The target is 4a-hydroxytetrahydrobiopterin dehydratase from a Nitrososphaerota archaeon.

Target sequence: MKLSENQINEALKDLPGWTILDGKLHKTFTFVDFSTLFEFMYHVADSSQKLNHHPNMTSTWNTLTLDYDTWSLGHVISNHDMKAADAVENLYQEDDYADDNN

Starting minibinder sequence: MTIAELIARGRLREDNVLHLSVEQAIALYRLMVELRRRYADDGSSIVPMQDLETGEIIVLVLRDDRIVDIYDLNGEPRTLRVAR

This is the structural model for those sequences.
């Protein structure tokens, strides 16, 4: 279901570091090295298949950027995007990627 | 041949921006795990990059900062040809 601007703003309060950029739900994650980045990206991809909701994924040497919208609703922000971002945050926190000794 | 030489020739990006589908991310990770096993503990590095001539994602195996092997996302060996 498409979210209103107010609904998006409320949902963002629970998604630290996520913003709306060019009409998409957006966050960039930074890692200590490639190995850690690609491991995290794999888990995001696996989660995306289970949720049947896929981000645009862009990597650099040490960053992963995720962009979500809902194509079936006309490239809008929906509750599916917020659910997917929440799943990504759980993966990020659970696996302790920010505190790694690589 | 080195990554730096290929960057200078415009075949690879210095910032290594990759645009990946979910399917490509899974394939890439699985290939990188296999290549780490295949080249285990010999000082090799496994580095995915985009070949700017073809637009395809390739996986470079580096030893002593030199490219020793190249694979596509299917795990098939590749050769890069560059003008002198």
């Amino acid at each position: 279901m498409k979210l209103s601007e107010n609904q998006i703003n409320e949902a963002l309060k629970d998604l630290p570091g996520w913003t709306i950029l060019d009409g998409k739900l957006h966050k960039t994650f930074t890692f200590v090295d490639f190995s850690t980045l690609f491991e995290f990206m794999y888990h995001v991809a696996d989660s995306s298949q289970k949720l049947n909701h896929h981000p645009n994924m862009t990597s650099t040497w040490n960053t992963l950027t995720l962009d979500y919208d809902t194509w079936s609703l006309g490239h809008v922000i929906s509750n599916h995007d917020m659910k997917a971002a929440d799943a990504v945050e759980n993966l990020y926190q659970e696996d302790d990627y920010a505190d790694d000794n690589n | 041949m080195t990554i730096a030489e290929l960057i200078a020739r415009g075949r690879l990006r210095e910032d290594n921006v990759l645009h990946l589908s979910v399917e490509q991310a899974i394939a890439l990770y699985r290939l990188m795990v296999e290549l780490r096993r295949r080249y285990a503990d010999d000082g090799s590095s496994i580095v995915p990059m985009q070949d700017l001539e073809t637009g395809e994602i390739i996986v470079l195996v580096l030893r002593d900062d030199r490219i020793v092997d190249i694979y596509d996302l299917n795990g098939e060996p590749r050769t890069l040809r560059v003008a002198r």

All structures and binding effects described here come from computation, not measurement.

In the binder's first strand, Leu18 forms a backbone hydrogen bond with the target's Ser59. Does changing leucine 18 to alanine loosen the predicted hold on the target?

Result: Yes, the predicted hold is far weaker, and the starting design remains the baseline. No reliable bound arrangement emerges. Alanine can make the same backbone bond, so leucine's bulk probably helps support the strand.

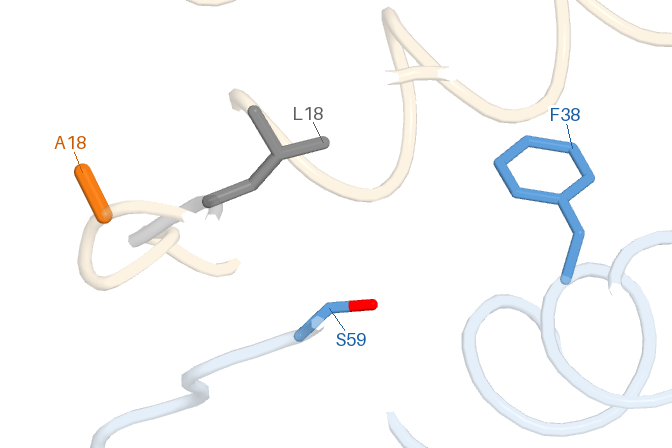
Leucine 18 to alanine, with the old side chain in gray, the new one in orange, and the target's Phe38 and Ser59 in blue. Dashes in these pictures mark polar contacts in a single prediction; only those that persist from model to model count as bonds in the text.

The binder's loop residue Asp15 grazes the target's Thr60 and Trp61. How does changing aspartate 15 to glutamate affect the computed favourability of binding?

Result: It goes down. Glu15 finds no lasting contact, and the target's Trp61 loses its interactions with the binder's Glu14 and Met49. Since the charge is unchanged, the extra length may disturb the loop.

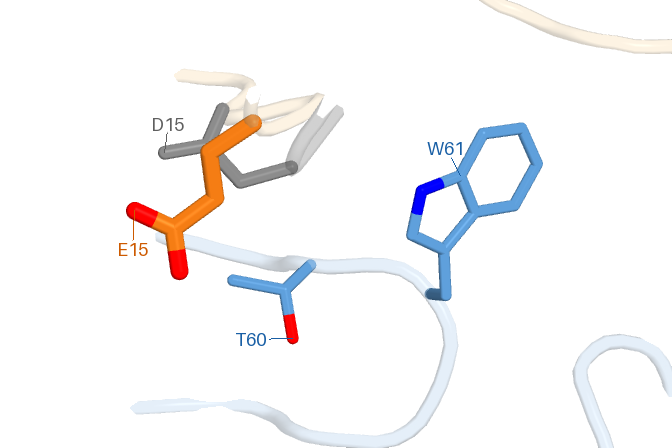
Aspartate 15 to glutamate, beside the target's Thr60 and Trp61.

Ala27, in the binder's second helix, has no consistent contact with the target. True or false: changing alanine 27 to arginine weakens predicted binding.

Result: False; predicted binding improves, and this design becomes the baseline. Arg27 makes no lasting contact either, so the benefit seems indirect. The binder's Asp15 now meets the target's Thr60 and forms a backbone hydrogen bond with neighbouring Trp61, although the binder's Met49 leaves that tryptophan.

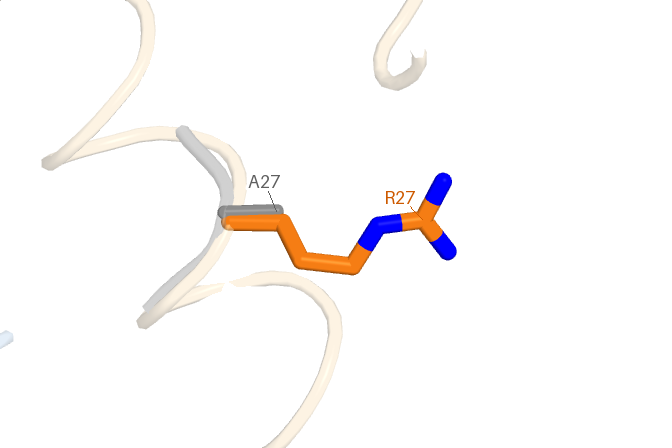
Alanine 27 to arginine, with no target residue near enough to draw.

In the same helix, Val22 nestles against the target's Ala45, Gln49 and His54. Should you expect changing valine 22 to glycine to boost binding?

Result: No, expect a steep decline. Gly22 only brushes the target's Ala45, His54 and Met57. Removing the side chain probably leaves a gap, and glycine's flexibility may also loosen the helix.

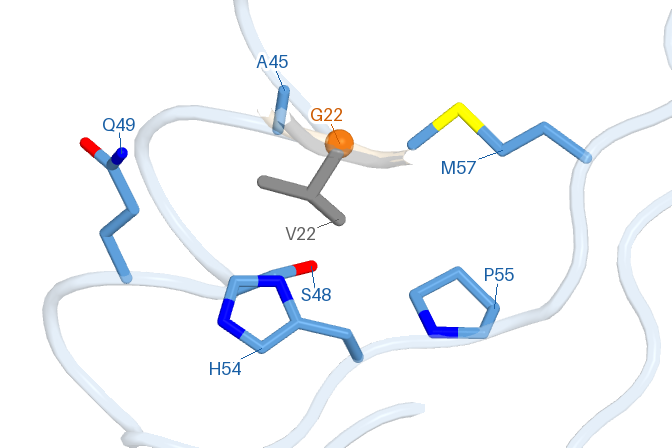
Valine 22 to glycine, among target residues including Ala45, Gln49, His54 and Met57.

A turn further along, the binder's Ile26 rests on the target's Tyr42, Ala45 and Gln49. Does changing isoleucine 26 to valine reduce the modelled grip?

Result: Yes, the modelled grip is reduced. Of those partners, Val26 keeps only Tyr42. Valine is also branched and hydrophobic, but with one carbon fewer it seems too short to span this patch.

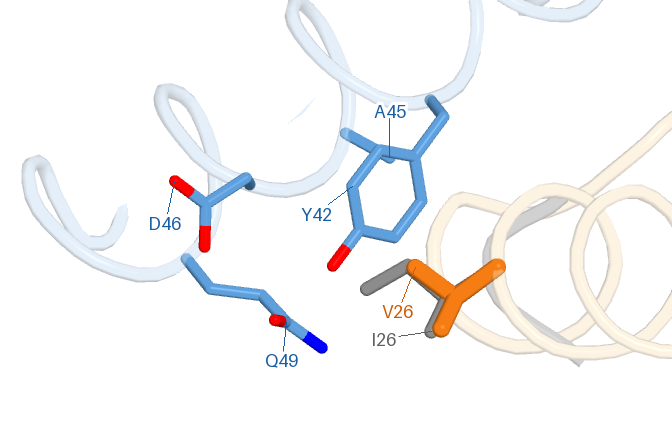
Isoleucine 26 to valine, facing the target's Tyr42, Ala45, Asp46 and Gln49.

The baseline still has Val22 against the target's Ala45, Gln49 and His54. What does changing valine 22 to alanine do to the computed favourability of binding?

Result: It falls. Ala22 retains only the contact with the target's His54. The loss is milder than with glycine, suggesting that a methyl group fills part of the space that valine occupies.

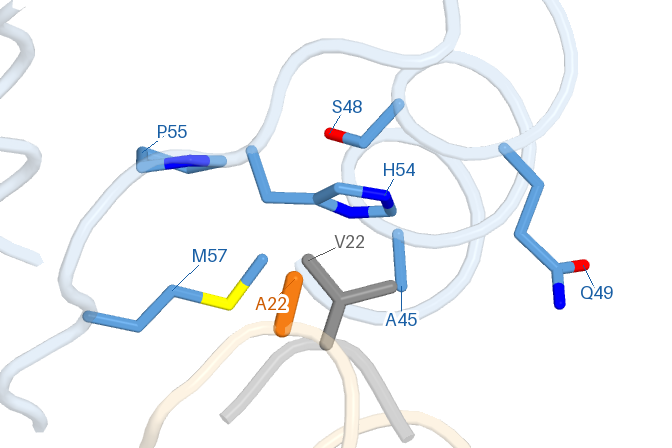
Valine 22 to alanine, near target residues including Ala45, Gln49 and His54.

The binder's Leu18 still pairs its backbone with the target's Ser59. True or false: with Arg27 now in the binder, changing leucine 18 to alanine lowers predicted affinity.

Result: True, predicted affinity is much lower. Ala18 keeps the backbone bond, while the binder's Asp15 loses touch with the target's Thr60. Strand pairing alone appears insufficient without the larger hydrophobic side chain.

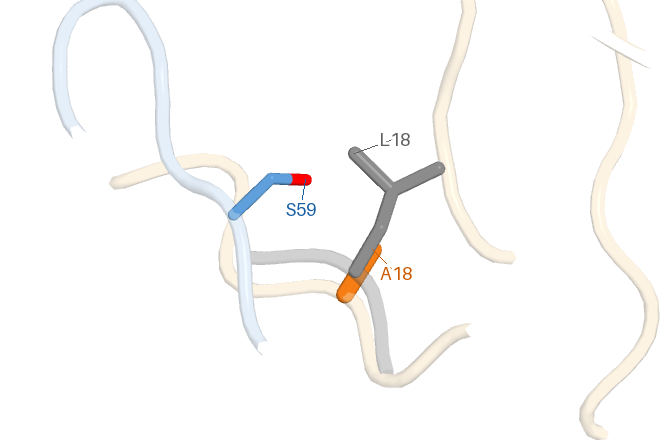
Leucine 18 to alanine, opposite the target's Ser59.

Val47, in the binder's second strand, leans on the target's Trp61. Would you expect stronger binding from changing valine 47 to alanine?

Result: No, expect it to weaken. Ala47 gives up Trp61 and merely skims the target's Phe34. The binder's Met49 regains Trp61, but its Asp15 loses its hold on the target's Thr60 and Trp61. Alanine is probably too small for this aromatic surface.

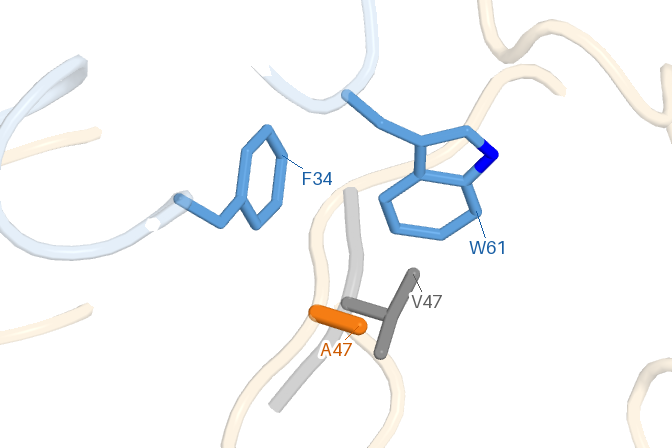
Valine 47 to alanine, with the target's Phe34 and Trp61.

Next along that strand, Pro48 touches the target's Phe34 and Phe38. Does changing proline 48 to valine weaken the predicted hold?

Result: No, the predicted hold becomes firmer, and this substitution joins Arg27 in the baseline. Val48 touches both rings too. The binder's Met49 gains the target's Trp61, while its Asp15 loses its grip on the target's Thr60 and Trp61. Valine may help because it suits a strand better than proline while staying compact.

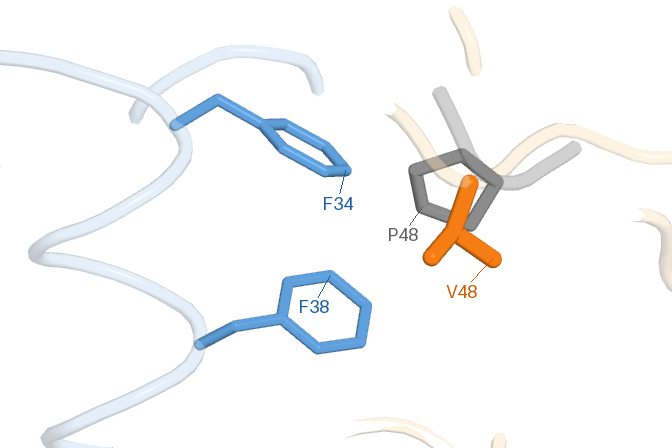
Proline 48 to valine, beside the target's Phe34 and Phe38.

In this baseline, the binder's Asp15 only brushes the target's Thr60 and Trp61. How does the computed favourability of binding respond to changing aspartate 15 to leucine?

Result: It drops sharply, and the binder cannot be placed on the target with confidence. Taken with the glutamate design, this suggests that the loop depends on a short polar side chain here.

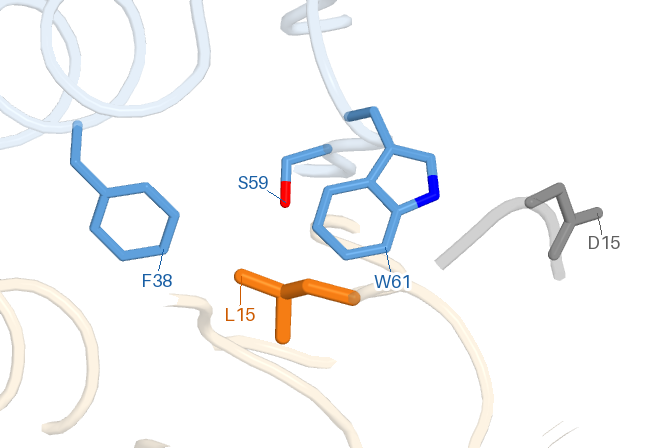
Aspartate 15 to leucine, overlaid on the earlier design's pose near the target's Phe38, Ser59 and Trp61.

Leu20, in the binder's first strand, lies against the target's Phe38 and Met41 and pairs backbones with its Met57. True or false: changing leucine 20 to arginine lowers predicted affinity.

Result: True, it is predicted to bind far less well, with no dependable bound arrangement. A likely reason is the cost of burying a charged group among hydrophobic side chains.

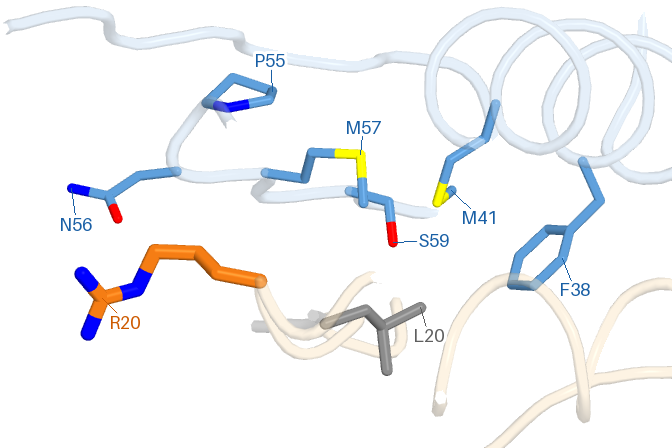
Leucine 20 to arginine, overlaid on the earlier design's pose near target residues including Phe38, Met41 and Met57.

From the binder's second helix, Arg36 hydrogen-bonds to the target's Ser35. Should you expect changing arginine 36 to lysine to improve binding?

Result: No, expect about the same binding, so the baseline keeps arginine. Lys36 preserves the positive charge but has no persistent target contact, suggesting that this hydrogen bond contributes little.

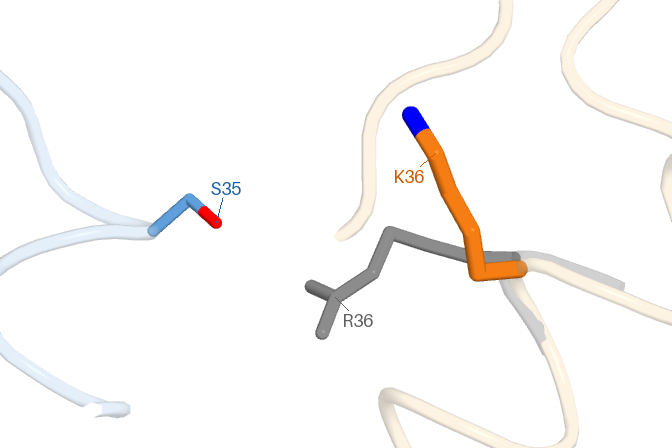
Arginine 36 to lysine, near the target's Ser35.

Return to the binder's Leu18 and its backbone bond with the target's Ser59. Does changing leucine 18 to histidine loosen the modelled grip?

Result: Yes, greatly. His18 keeps that bond, adds hydrogen bonds to Ser59 and touches the target's Phe34, Ser59 and Thr60. The binder's Ile3 and Asp15 also engage the target's Trp61. However, the binder's Met49 loses that tryptophan, and its Leu20 loses the target's Phe38. The added contacts apparently cannot replace leucine's hydrophobic fit.

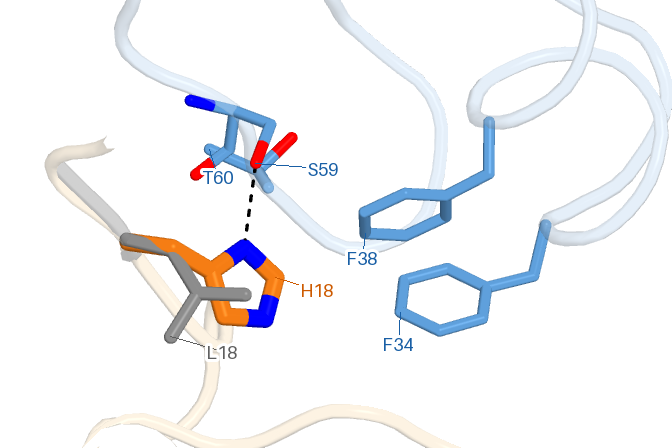
Leucine 18 to histidine, among the target's Phe34, Phe38, Ser59 and Thr60.

The binder's loop residue Asn16 sits against the target's Trp61. What happens to the computed favourability of binding on changing asparagine 16 to glycine?

Result: It falls a long way. Gly16 only grazes the target's Ser59, Thr60 and Trp61. Despite new contacts from the binder's Asp15 and Val22, its Leu20 leaves the target's Phe38, and its Met32 and Val47 leave the target's Phe34. An altered loop may shift how the whole binder sits.

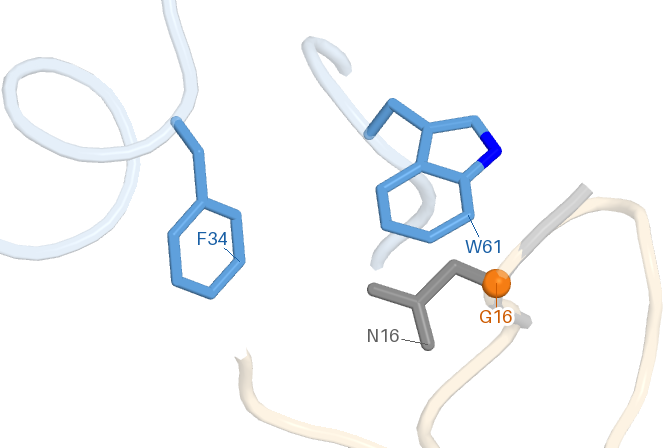
Asparagine 16 to glycine, with the target's Phe34 and Trp61.

The binder's Val48 rests against the target's Phe34 and Phe38. True or false: changing valine 48 to phenylalanine gives weaker predicted binding than the baseline.

Result: True, predicted binding is weaker. Phe48 meets the same rings, and the binder's Val22 gains the target's Met57, so the contacts do not explain the decline. The larger side chain may fit awkwardly.

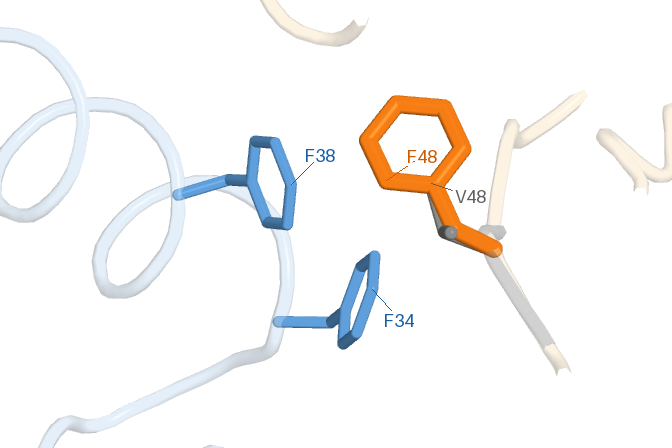
Valine 48 to phenylalanine, beside the target's Phe34 and Phe38.

The baseline retains Asn16 against the target's Trp61. Would you expect changing asparagine 16 to leucine to strengthen binding?

Result: No, expect a large decline. Leu16 scarcely reaches the target's Ser59, Thr60 and Trp61. The binder's Glu14, Leu20 and Met32 lose their respective contacts with the target's Trp61, Phe38 and Phe34. Together with the glycine design, this suggests that asparagine's shape and polarity help organise the loop.

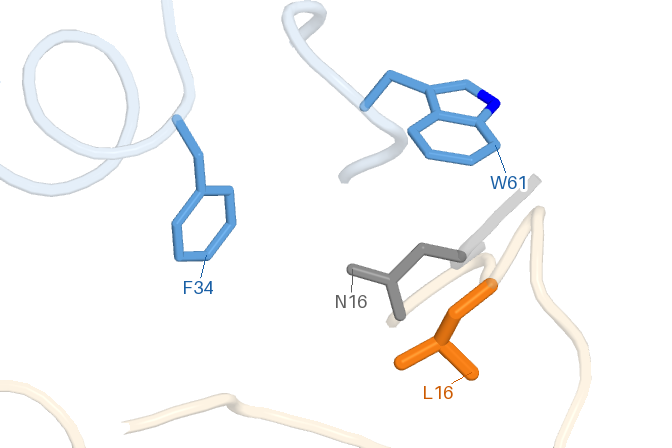
Asparagine 16 to leucine, near the target's Phe34 and Trp61.

Tyr29, in the binder's second helix, lies across the target's Phe38, Glu39 and Tyr42. Does changing tyrosine 29 to methionine reduce the predicted hold?

Result: Yes, the predicted hold is much reduced. Met29 reaches the same residues, but the binder's Met32 loses the target's Phe34. A flexible chain probably cannot match a broad, rigid ring against these aromatic neighbours.

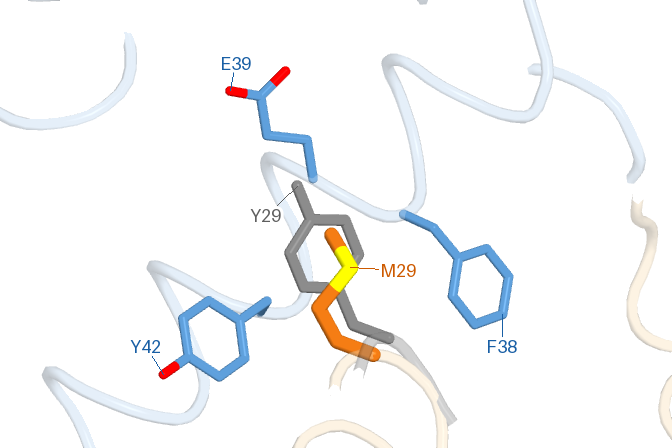
Tyrosine 29 to methionine, facing the target's Phe38, Glu39 and Tyr42.

The best design carries alanine 27 to arginine and proline 48 to valine. Its interface is confidently modelled, and it is predicted to bind far better than the starting design.

Final sequence: MTIAELIARGRLREDNVLHLSVEQAIRLYRLMVELRRRYADDGSSIVVMQDLETGEIIVLVLRDDRIVDIYDLNGEPRTLRVAR

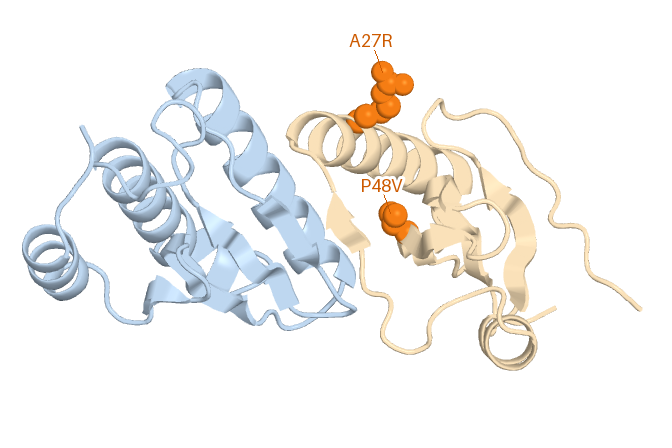
The final complex, with the target in pale blue, the binder in pale orange, and the substituted Arg27 and Val48 side chains as orange spheres.

For this target, the predictions favour a binder strand that pairs with the target's Met57 and Ser59 and carries bulky hydrophobic side chains, Leu18 and Leu20. In the binder's second helix, they favour branched Val22 and Ile26 and aromatic Tyr29, which cover the target's helical face from Phe38 to Gln49. Arg27 appears to help indirectly, while position 36 accepts arginine or lysine.

Around the target's Phe34, Phe38 and Trp61, the predictions prefer compact valines at binder positions 47 and 48, with short, polar Asp15 and Asn16 in the binder's loop. They argue against shrinking the hydrophobic side chains, putting polar or charged groups at positions 18 or 20, placing a large ring at 48, removing the ring at 29, or replacing those loop residues.